# Designing a minibinder against an IS110 family transposase

The target is an IS110 family transposase from Mycobacteriales, possibly a single domain of it.

Target sequence: MIFVGNDWASDHHDVCVMDETGRVLATRRCAESAAGMTALHDLLARFAEEPAQVVVGIETEHGMWVTALVAAGYQVY

Starting binder: MTKVQREIARQAGFFTEIYNSIMREIREGGDRANIQRRIDAFKEFGESVVRELAAAAGEEDLAALERFIRMLKRLLRELRRAAQ

Modelled complex:
């Protein structure tokens, strides 16, 4: 199981990918855009075979990224 | 290919991947409420991506954008039919 902490700002996301023990596996600054979302997806695919294995914590209730993550099958909280 | 056309192609691949994933969940008898949430999210994300690409598109990109919009509409229709 992979955990993602997402620190959102108006034009980007600072993403921290962690394992079950809280060990940081990767960090990435991704643009708030369609290209930024596909970059995040490509990054997460390196750590998990399926989006259902990834839990994403995100502060905002709306925005392109929330809809993209839900559509892709990630567990979004 | 223009920068916009390359991005359209990349996004078409991503939406196809999402479509296949949702269809698999439907066929496997997944939670009905979750499937509907994913379909609604597919539509909303699609609208946002089209808006972004349309804002960046020049006249040379319009044919590719139209094909992309048509593809998204077809995929959404298929998802809704399958989820019935």
């Amino acid at each position: 199981m992979i955990f993602v902490g997402n620190d959102w700002a108006s034009d980007h996301h600072d993403v921290c990918v962690m394992d079950e023990t809280g060990r940081v596996l990767a960090t990435r600054r991704c643009a708030e855009s369609a290209a930024g979302m596909t970059a995040l997806h490509d990054l997460l695919a390196r750590f998990a075979e399926e989006p259902a294995q990834v839990v994403v914590g995100i502060e905002t209730e709306h925005g392109m990224w929330v809809t993209a993550l839900v559509a892709a099958g990630y567990q979004v909280y | 290919m223009t920068k916009v056309q390359r991005e359209i192609a990349r996004q078409a691949g991503f939406f196809t991947e999402i479509y296949n994933s949702i269809m698999r969940e439907i066929r496997e008898g997944g939670d009905r409420a979750n499937i509907q949430r994913r379909i609604d999210a597919f539509k909303e994300f699609g609208e946002s991506v089209v808006r972004e690409l349309a804002a960046a598109a020049g006249e040379e990109d319009l044919a590719a954008l139209e094909r992309f919009i048509r593809m998204l509409k077809r995929l959404l229709r298929e998802l809704r039919r399958a989820a019935q």

All structures and binding outcomes here are computed predictions rather than measurements.

## 1. E7D, I18M and R37Y

Binder E7 rests on target A35, I18 lies against target A71 and A72, and R37 grazes target V70. What happens when all three change?

The candidate underperforms the start in silico by a wide margin, with no reliable placement on the target. Methionine may fit the alanines poorly, but no substitution is isolated.

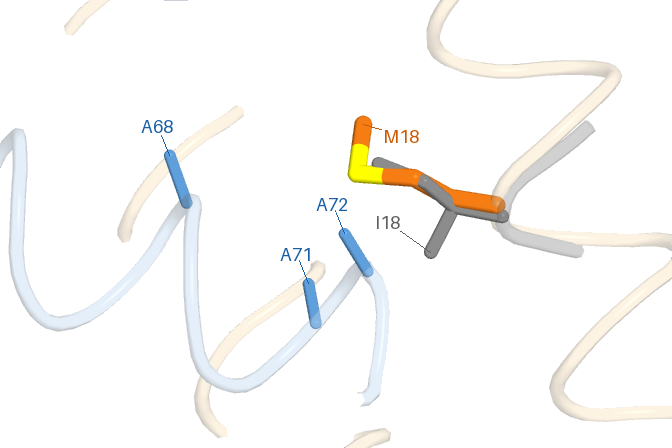
I18M near target A68, A71 and A72, with the old side chain gray, the new one orange and target residues blue. The close-ups each come from a single predicted structure, whose polar contacts are dashed; the discussion ignores those that don't recur across predictions.

## 2. E44D

On the binder's second helix, E44 leans against target T67. Does a shorter acid matter?

In silico, the candidate roughly matches the start, which remains the working design. D44 still reaches target T67, so the extra length seems unnecessary.

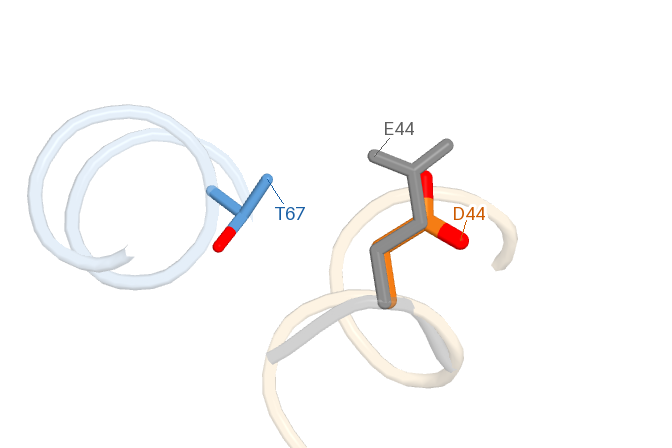
E44D beside target T67.

## 3. A41L

Binder A41, also on helix 2, nestles against target T67, V70 and A71. How does leucine fare there?

It underperforms in silico, and its binding position is uncertain. The helices probably approach too closely for a larger side chain.

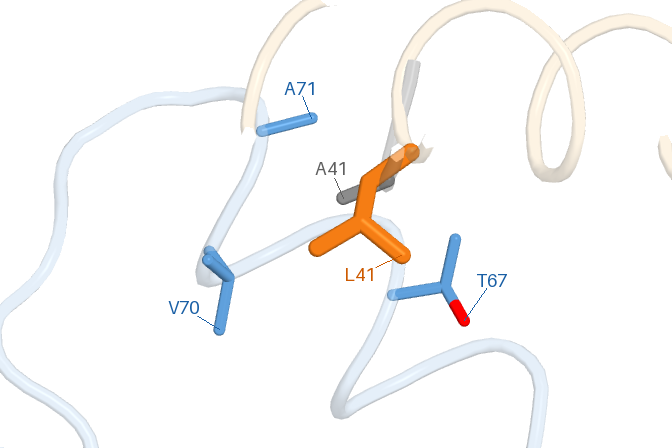
A41L with target T67, V70 and A71.

## 4. Q11R

On helix 1, binder Q11 touches target A34 and hydrogen-bonds to its backbone. What does arginine do here?

The candidate underperforms badly in silico, and no dependable complex emerges. Arginine may be too long to reproduce that bond.

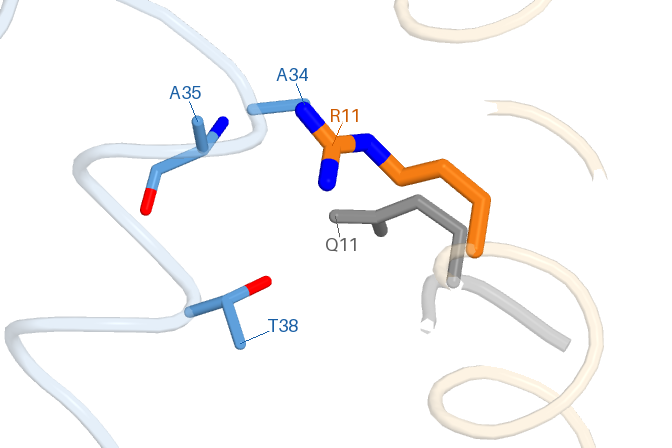
Q11R near target A34, A35 and T38.

## 5. F42Y, F45E and E52Q

Along binder helix 2, F42 brushes target A71, F45 covers target M64, T67 and A68, and E52 meets target S33 and A34, hydrogen-bonding to the latter's backbone. What follows from replacing them together?

In silico, this combination greatly underperforms and finds no convincing placement. Burying a charge where F45 sat is a plausible cause, though the other substitutions may contribute.

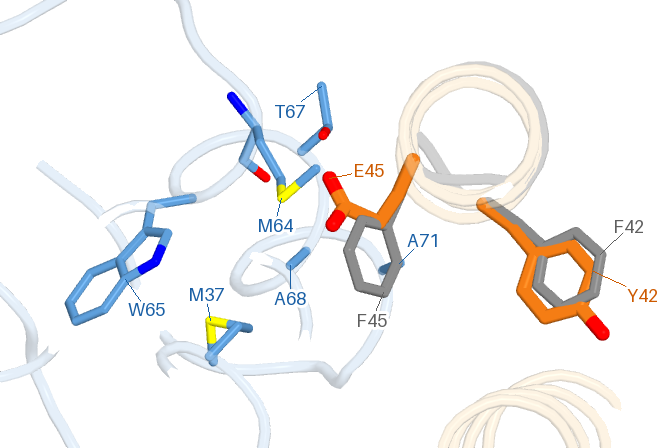
F45E and F42Y, overlaid on the earlier design's pose, near target M64, T67, A68 and A71.

## 6. Y19F

Binder Y19, on helix 1, has no lasting target contact. Does its hydroxyl matter?

The candidate performs about the same in silico and is not kept. F19 also lacks a regular partner, suggesting the hydroxyl matters little.

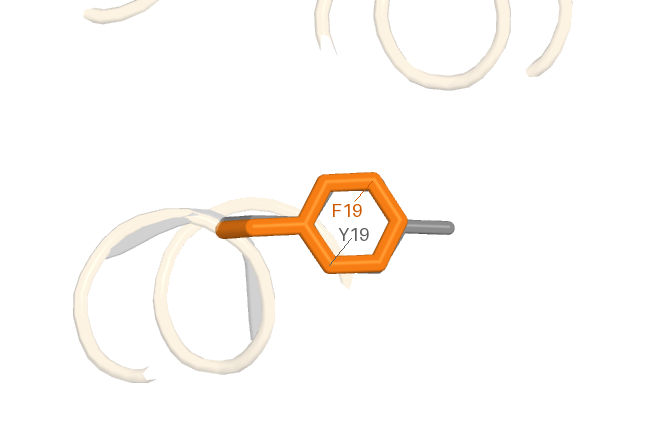
Y19F, with no target residue close enough to draw.

## 7. E17D

Binder E17, on helix 1, lies against target H41 and hydrogen-bonds to it. What if it is shortened?

The candidate outperforms the start in silico and becomes the working design. D17 keeps no persistent target contact, so the contacts do not explain the gain.

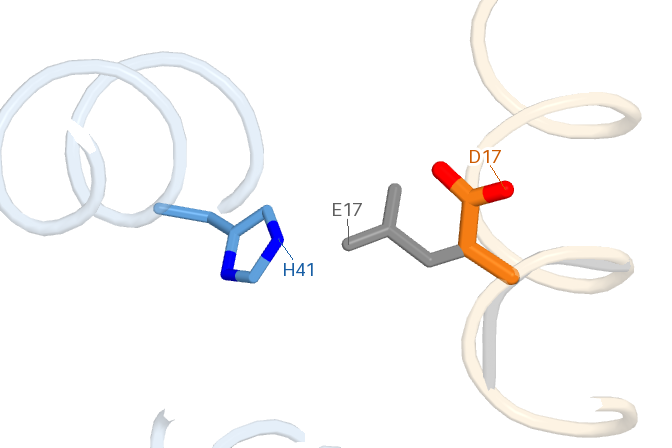
E17D beside target H41.

## 8. Q11E, R37E and M71F

Binder Q11 bonds to target A34's backbone, R37 now rests on target V70, and M71, on helix 3, has no stable target contact. How do two acids and a ring fare?

They underperform heavily in silico, leaving the binding position unresolved. Glutamate cannot donate a hydrogen bond as Q11 can, which may be part of the cost.

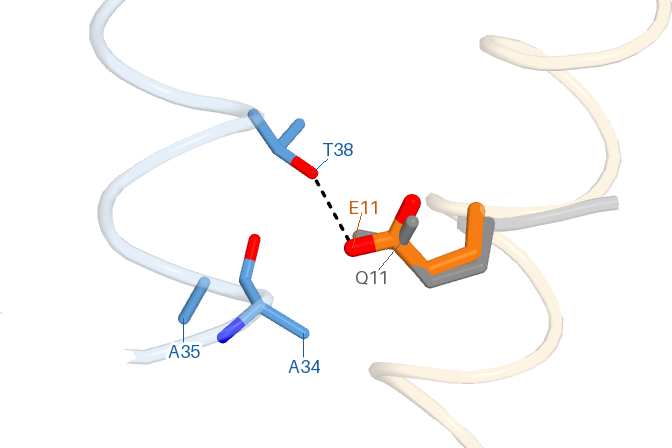
Q11E near target A34, A35 and T38.

## 9. G13R, N20R and S48Y

Binder G13 and N20, on helix 1, lack regular target partners, while S48, on helix 2, touches target M64. What do larger residues bring?

This candidate outperforms the working design in silico, and all three substitutions carry forward. Y48 lies on target M64, while neither arginine gains a lasting contact. Binder F45 picks up target M37, and both E44 and F45 leave target T67. An aromatic ring against methionine plausibly helps, though its share is unknown.

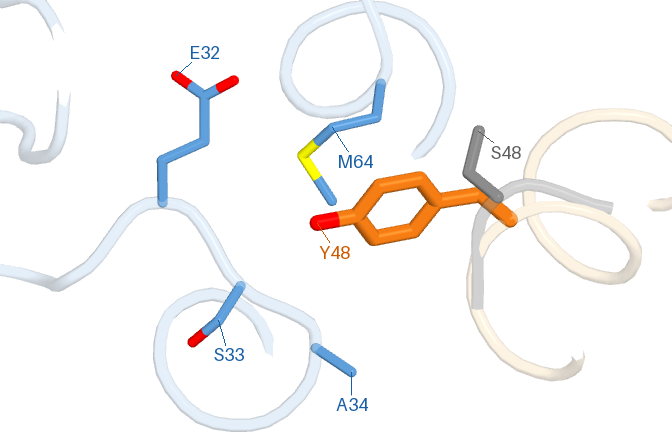
S48Y with target E32, S33, A34 and M64.

## 10. R10L, Q11E and S21N

On binder helix 1, R10 has no consistent target partner, Q11 bonds to target A34's backbone, and S21 skims target A72. How does this trio of substitutions do?

It underperforms in silico. E11 still touches target A34 but trades the backbone bond for one to target T38, possibly a poor exchange. L10 stays unengaged, and N21 grazes target E50, P51 and A72.

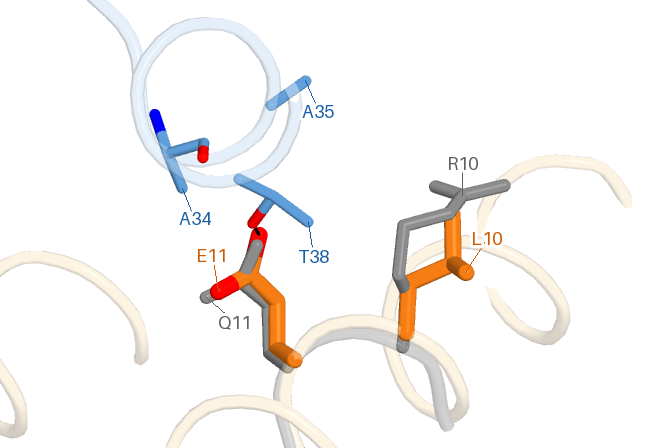
Q11E and R10L near target A34, A35 and T38.

## 11. F14I, R38I and E52H

Binder F14 covers target M37, T38 and H41. R38 hydrogen-bonds to the target backbone at A71 and A72 and touches G73, while binder E52 bonds at target A34. What comes of changing all three?

The candidate underperforms severely in silico, with no trustworthy complex. Losing a broad ring together with backbone-bonding groups probably removes too much support.

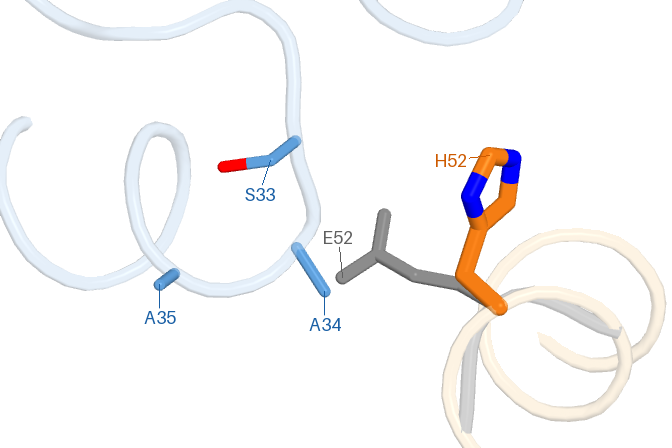
E52H, overlaid on the earlier design's pose, near target S33, A34 and A35.

## 12. F45W

Binder F45 sits on target M37, M64 and A68. How does a larger ring compare?

Tryptophan underperforms in silico. It keeps those partners and adds target S33 and A34, so contacts alone do not explain the result. Its bulk may strain the fit.

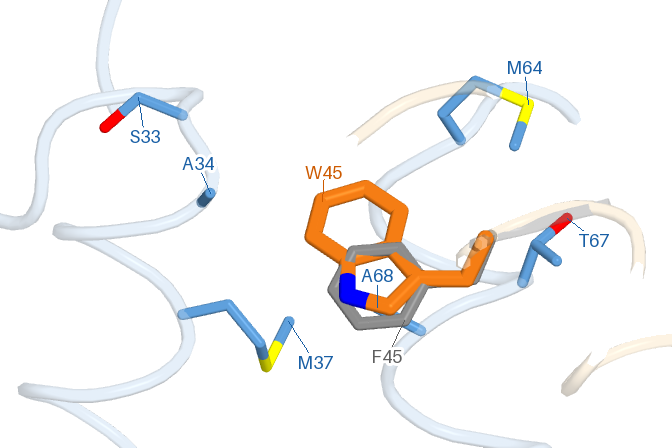
F45W among target S33, A34, M37, M64 and A68.

## 13. I18F, I22M and E52R

Binder I18 rests on target A71 and A72, I22 just reaches target A71, and E52 bonds to target A34's backbone. What do two hydrophobic swaps and a charge reversal do?

In silico, they underperform by a large margin, with no settled placement. Phenylalanine may crowd the alanines, and arginine probably cannot replace glutamate as a hydrogen-bond acceptor.

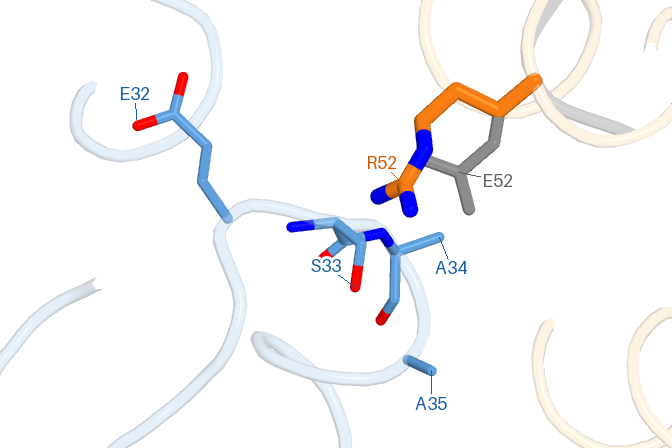
E52R, overlaid on the earlier design's pose, near target E32, S33, A34 and A35.

## 14. I18W

What if only binder I18 changes, setting tryptophan where isoleucine meets target A71 and A72?

The candidate greatly underperforms in silico and cannot be placed reliably. Together with the methionine and phenylalanine candidates, this suggests a snug site suited to compact, branched isoleucine.

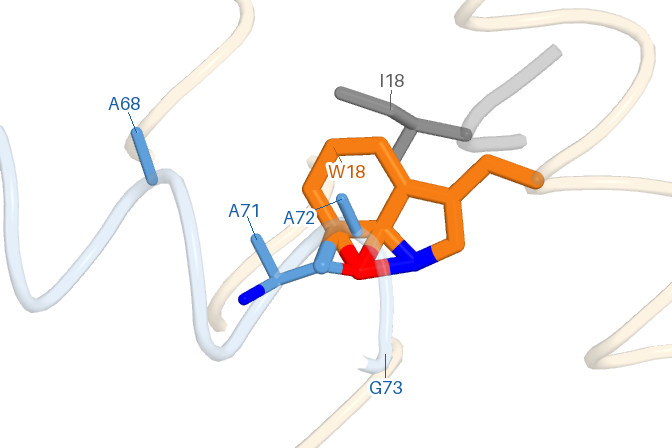
I18W near target A68, A71, A72 and G73.

## 15. S21K

Binder S21 only skims target A72. Does lysine make a difference at this edge?

It underperforms sharply in silico. K21 lies against target P51, and binder R37 settles on target V70. These contacts do not account for so large a drop.

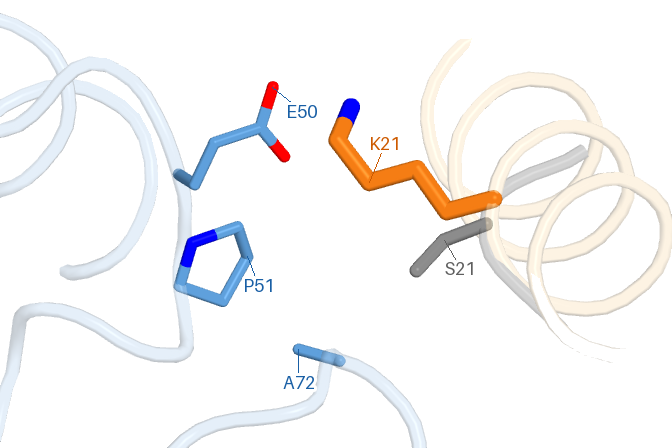
S21K with target E50, P51 and A72.

## 16. R24K, R38N and F42H

Binder R24 forms a salt bridge with target E50, R38 bonds to the backbone of target A71 and A72, and F42 brushes target A71. How do smaller side chains fare?

The candidate underperforms markedly in silico, without a clear binding position. Asparagine may be too short for R38's bonds, although that substitution is not tested alone.

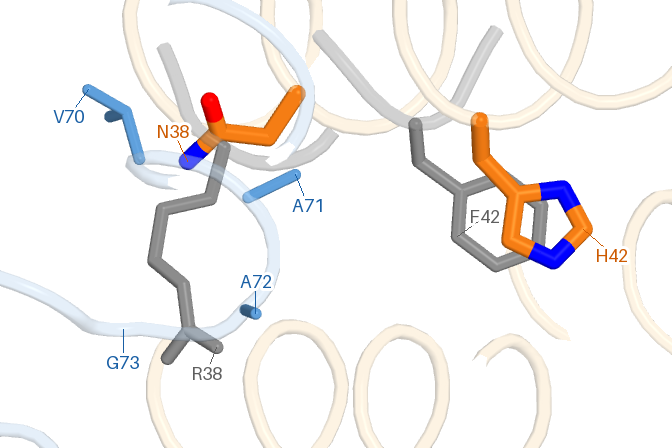
R38N and F42H near target V70, A71, A72 and G73.

## 17. R37F, V49L and E52F

Binder R37 grazes target V70, while V49 and E52 both meet target A34. What if helix 2 becomes more hydrophobic here?

In silico, the result underperforms badly and yields no credible complex. Phenylalanine cannot make E52's hydrogen bond, a likely contributor.

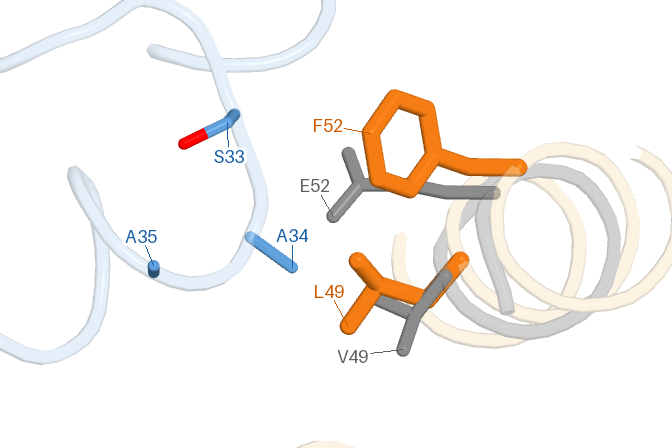
E52F and V49L near target S33, A34 and A35.

## 18. E7Q, F45Y and V49E

Binder E7 touches target A35, F45 covers target M37, M64 and A68, and V49 rests on target A34. What do an amide, a hydroxyl and an acid change?

The candidate underperforms steeply in silico. Q7 only grazes target A34 and A35, Y45 loses target M37, and E49 scarcely reaches target A34. Binder Q11 releases target A34 and E52 leaves target S33, although R37 gains target V70. Polar groups on this largely nonpolar patch may displace their neighbours.

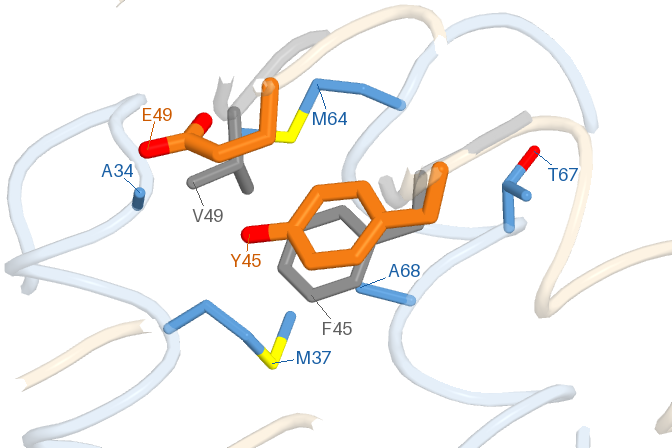
F45Y and V49E near target A34, M37, M64 and A68.

## 19. F15M, D17W and S21N

On binder helix 1, F15 and D17 lack lasting target contacts, and S21 skims target A72. What happens when these change together?

The candidate outperforms the working design in silico and replaces it. W17 spreads over target H41, P51 and A72, N21 grazes target E50, P51 and A72, and M15 stays unengaged. Binder R37 rests on target V70. Tryptophan's broad face is a likely contributor, though no candidate isolates it.

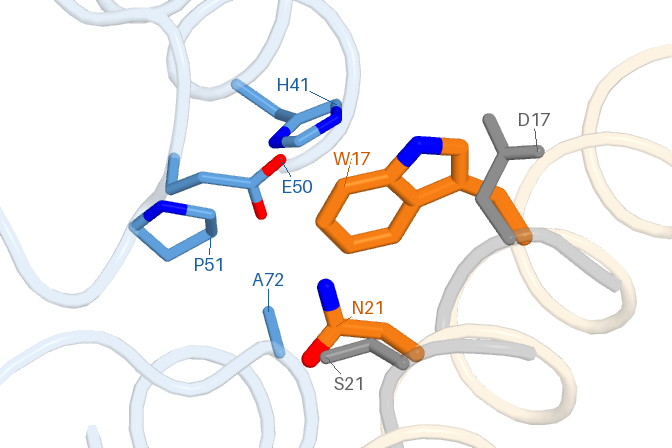
D17W and S21N with target H41, E50, P51 and A72.

## The resulting design

Candidate 19 is the best overall and far outperforms the start in silico. It carries G13R, F15M, E17W (by way of D17), N20R, S21N and S48Y.

Final sequence: MTKVQREIARQARFMTWIYRNIMREIREGGDRANIQRRIDAFKEFGEYVVRELAAAAGEEDLAALERFIRMLKRLLRELRRAAQ

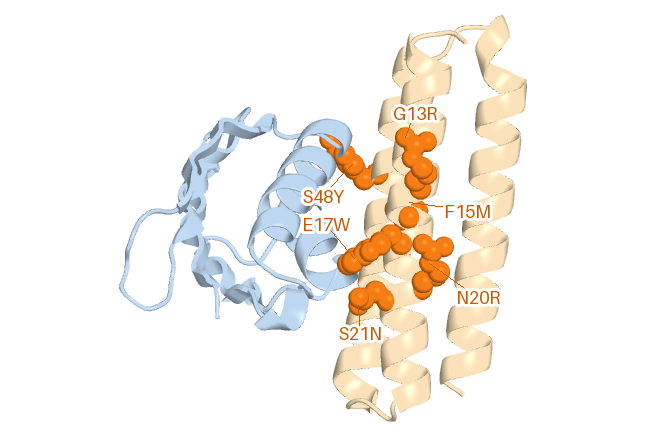
The whole final complex, with the target pale blue, the binder pale orange and side chains that differ from the start as orange spheres.

## What this target wants

The predictions favor a hydrophobic centre flanked by hydrogen bonds to the target backbone. Binder Q11 and E52 bond at target A34, and R38 bonds at target A71 and A72. Every candidate replacing one of these underperforms in silico, although only Q11 is changed alone.

Aromatic binder residues suit the broader surfaces: F14 on target M37, T38 and H41; F45 on target M37, M64 and A68; Y48 on target M64; and W17 on target H41, P51 and A72. Where the binder approaches the target's alanines, the models favor compact I18, A41 and V49. At the rim, binder R24 pairs with target E50, and R37 leans on target V70.

The predictions argue against extra bulk at binder positions 18, 41 and 45, lysine at 21 and, less certainly, polar groups at 45 and 49.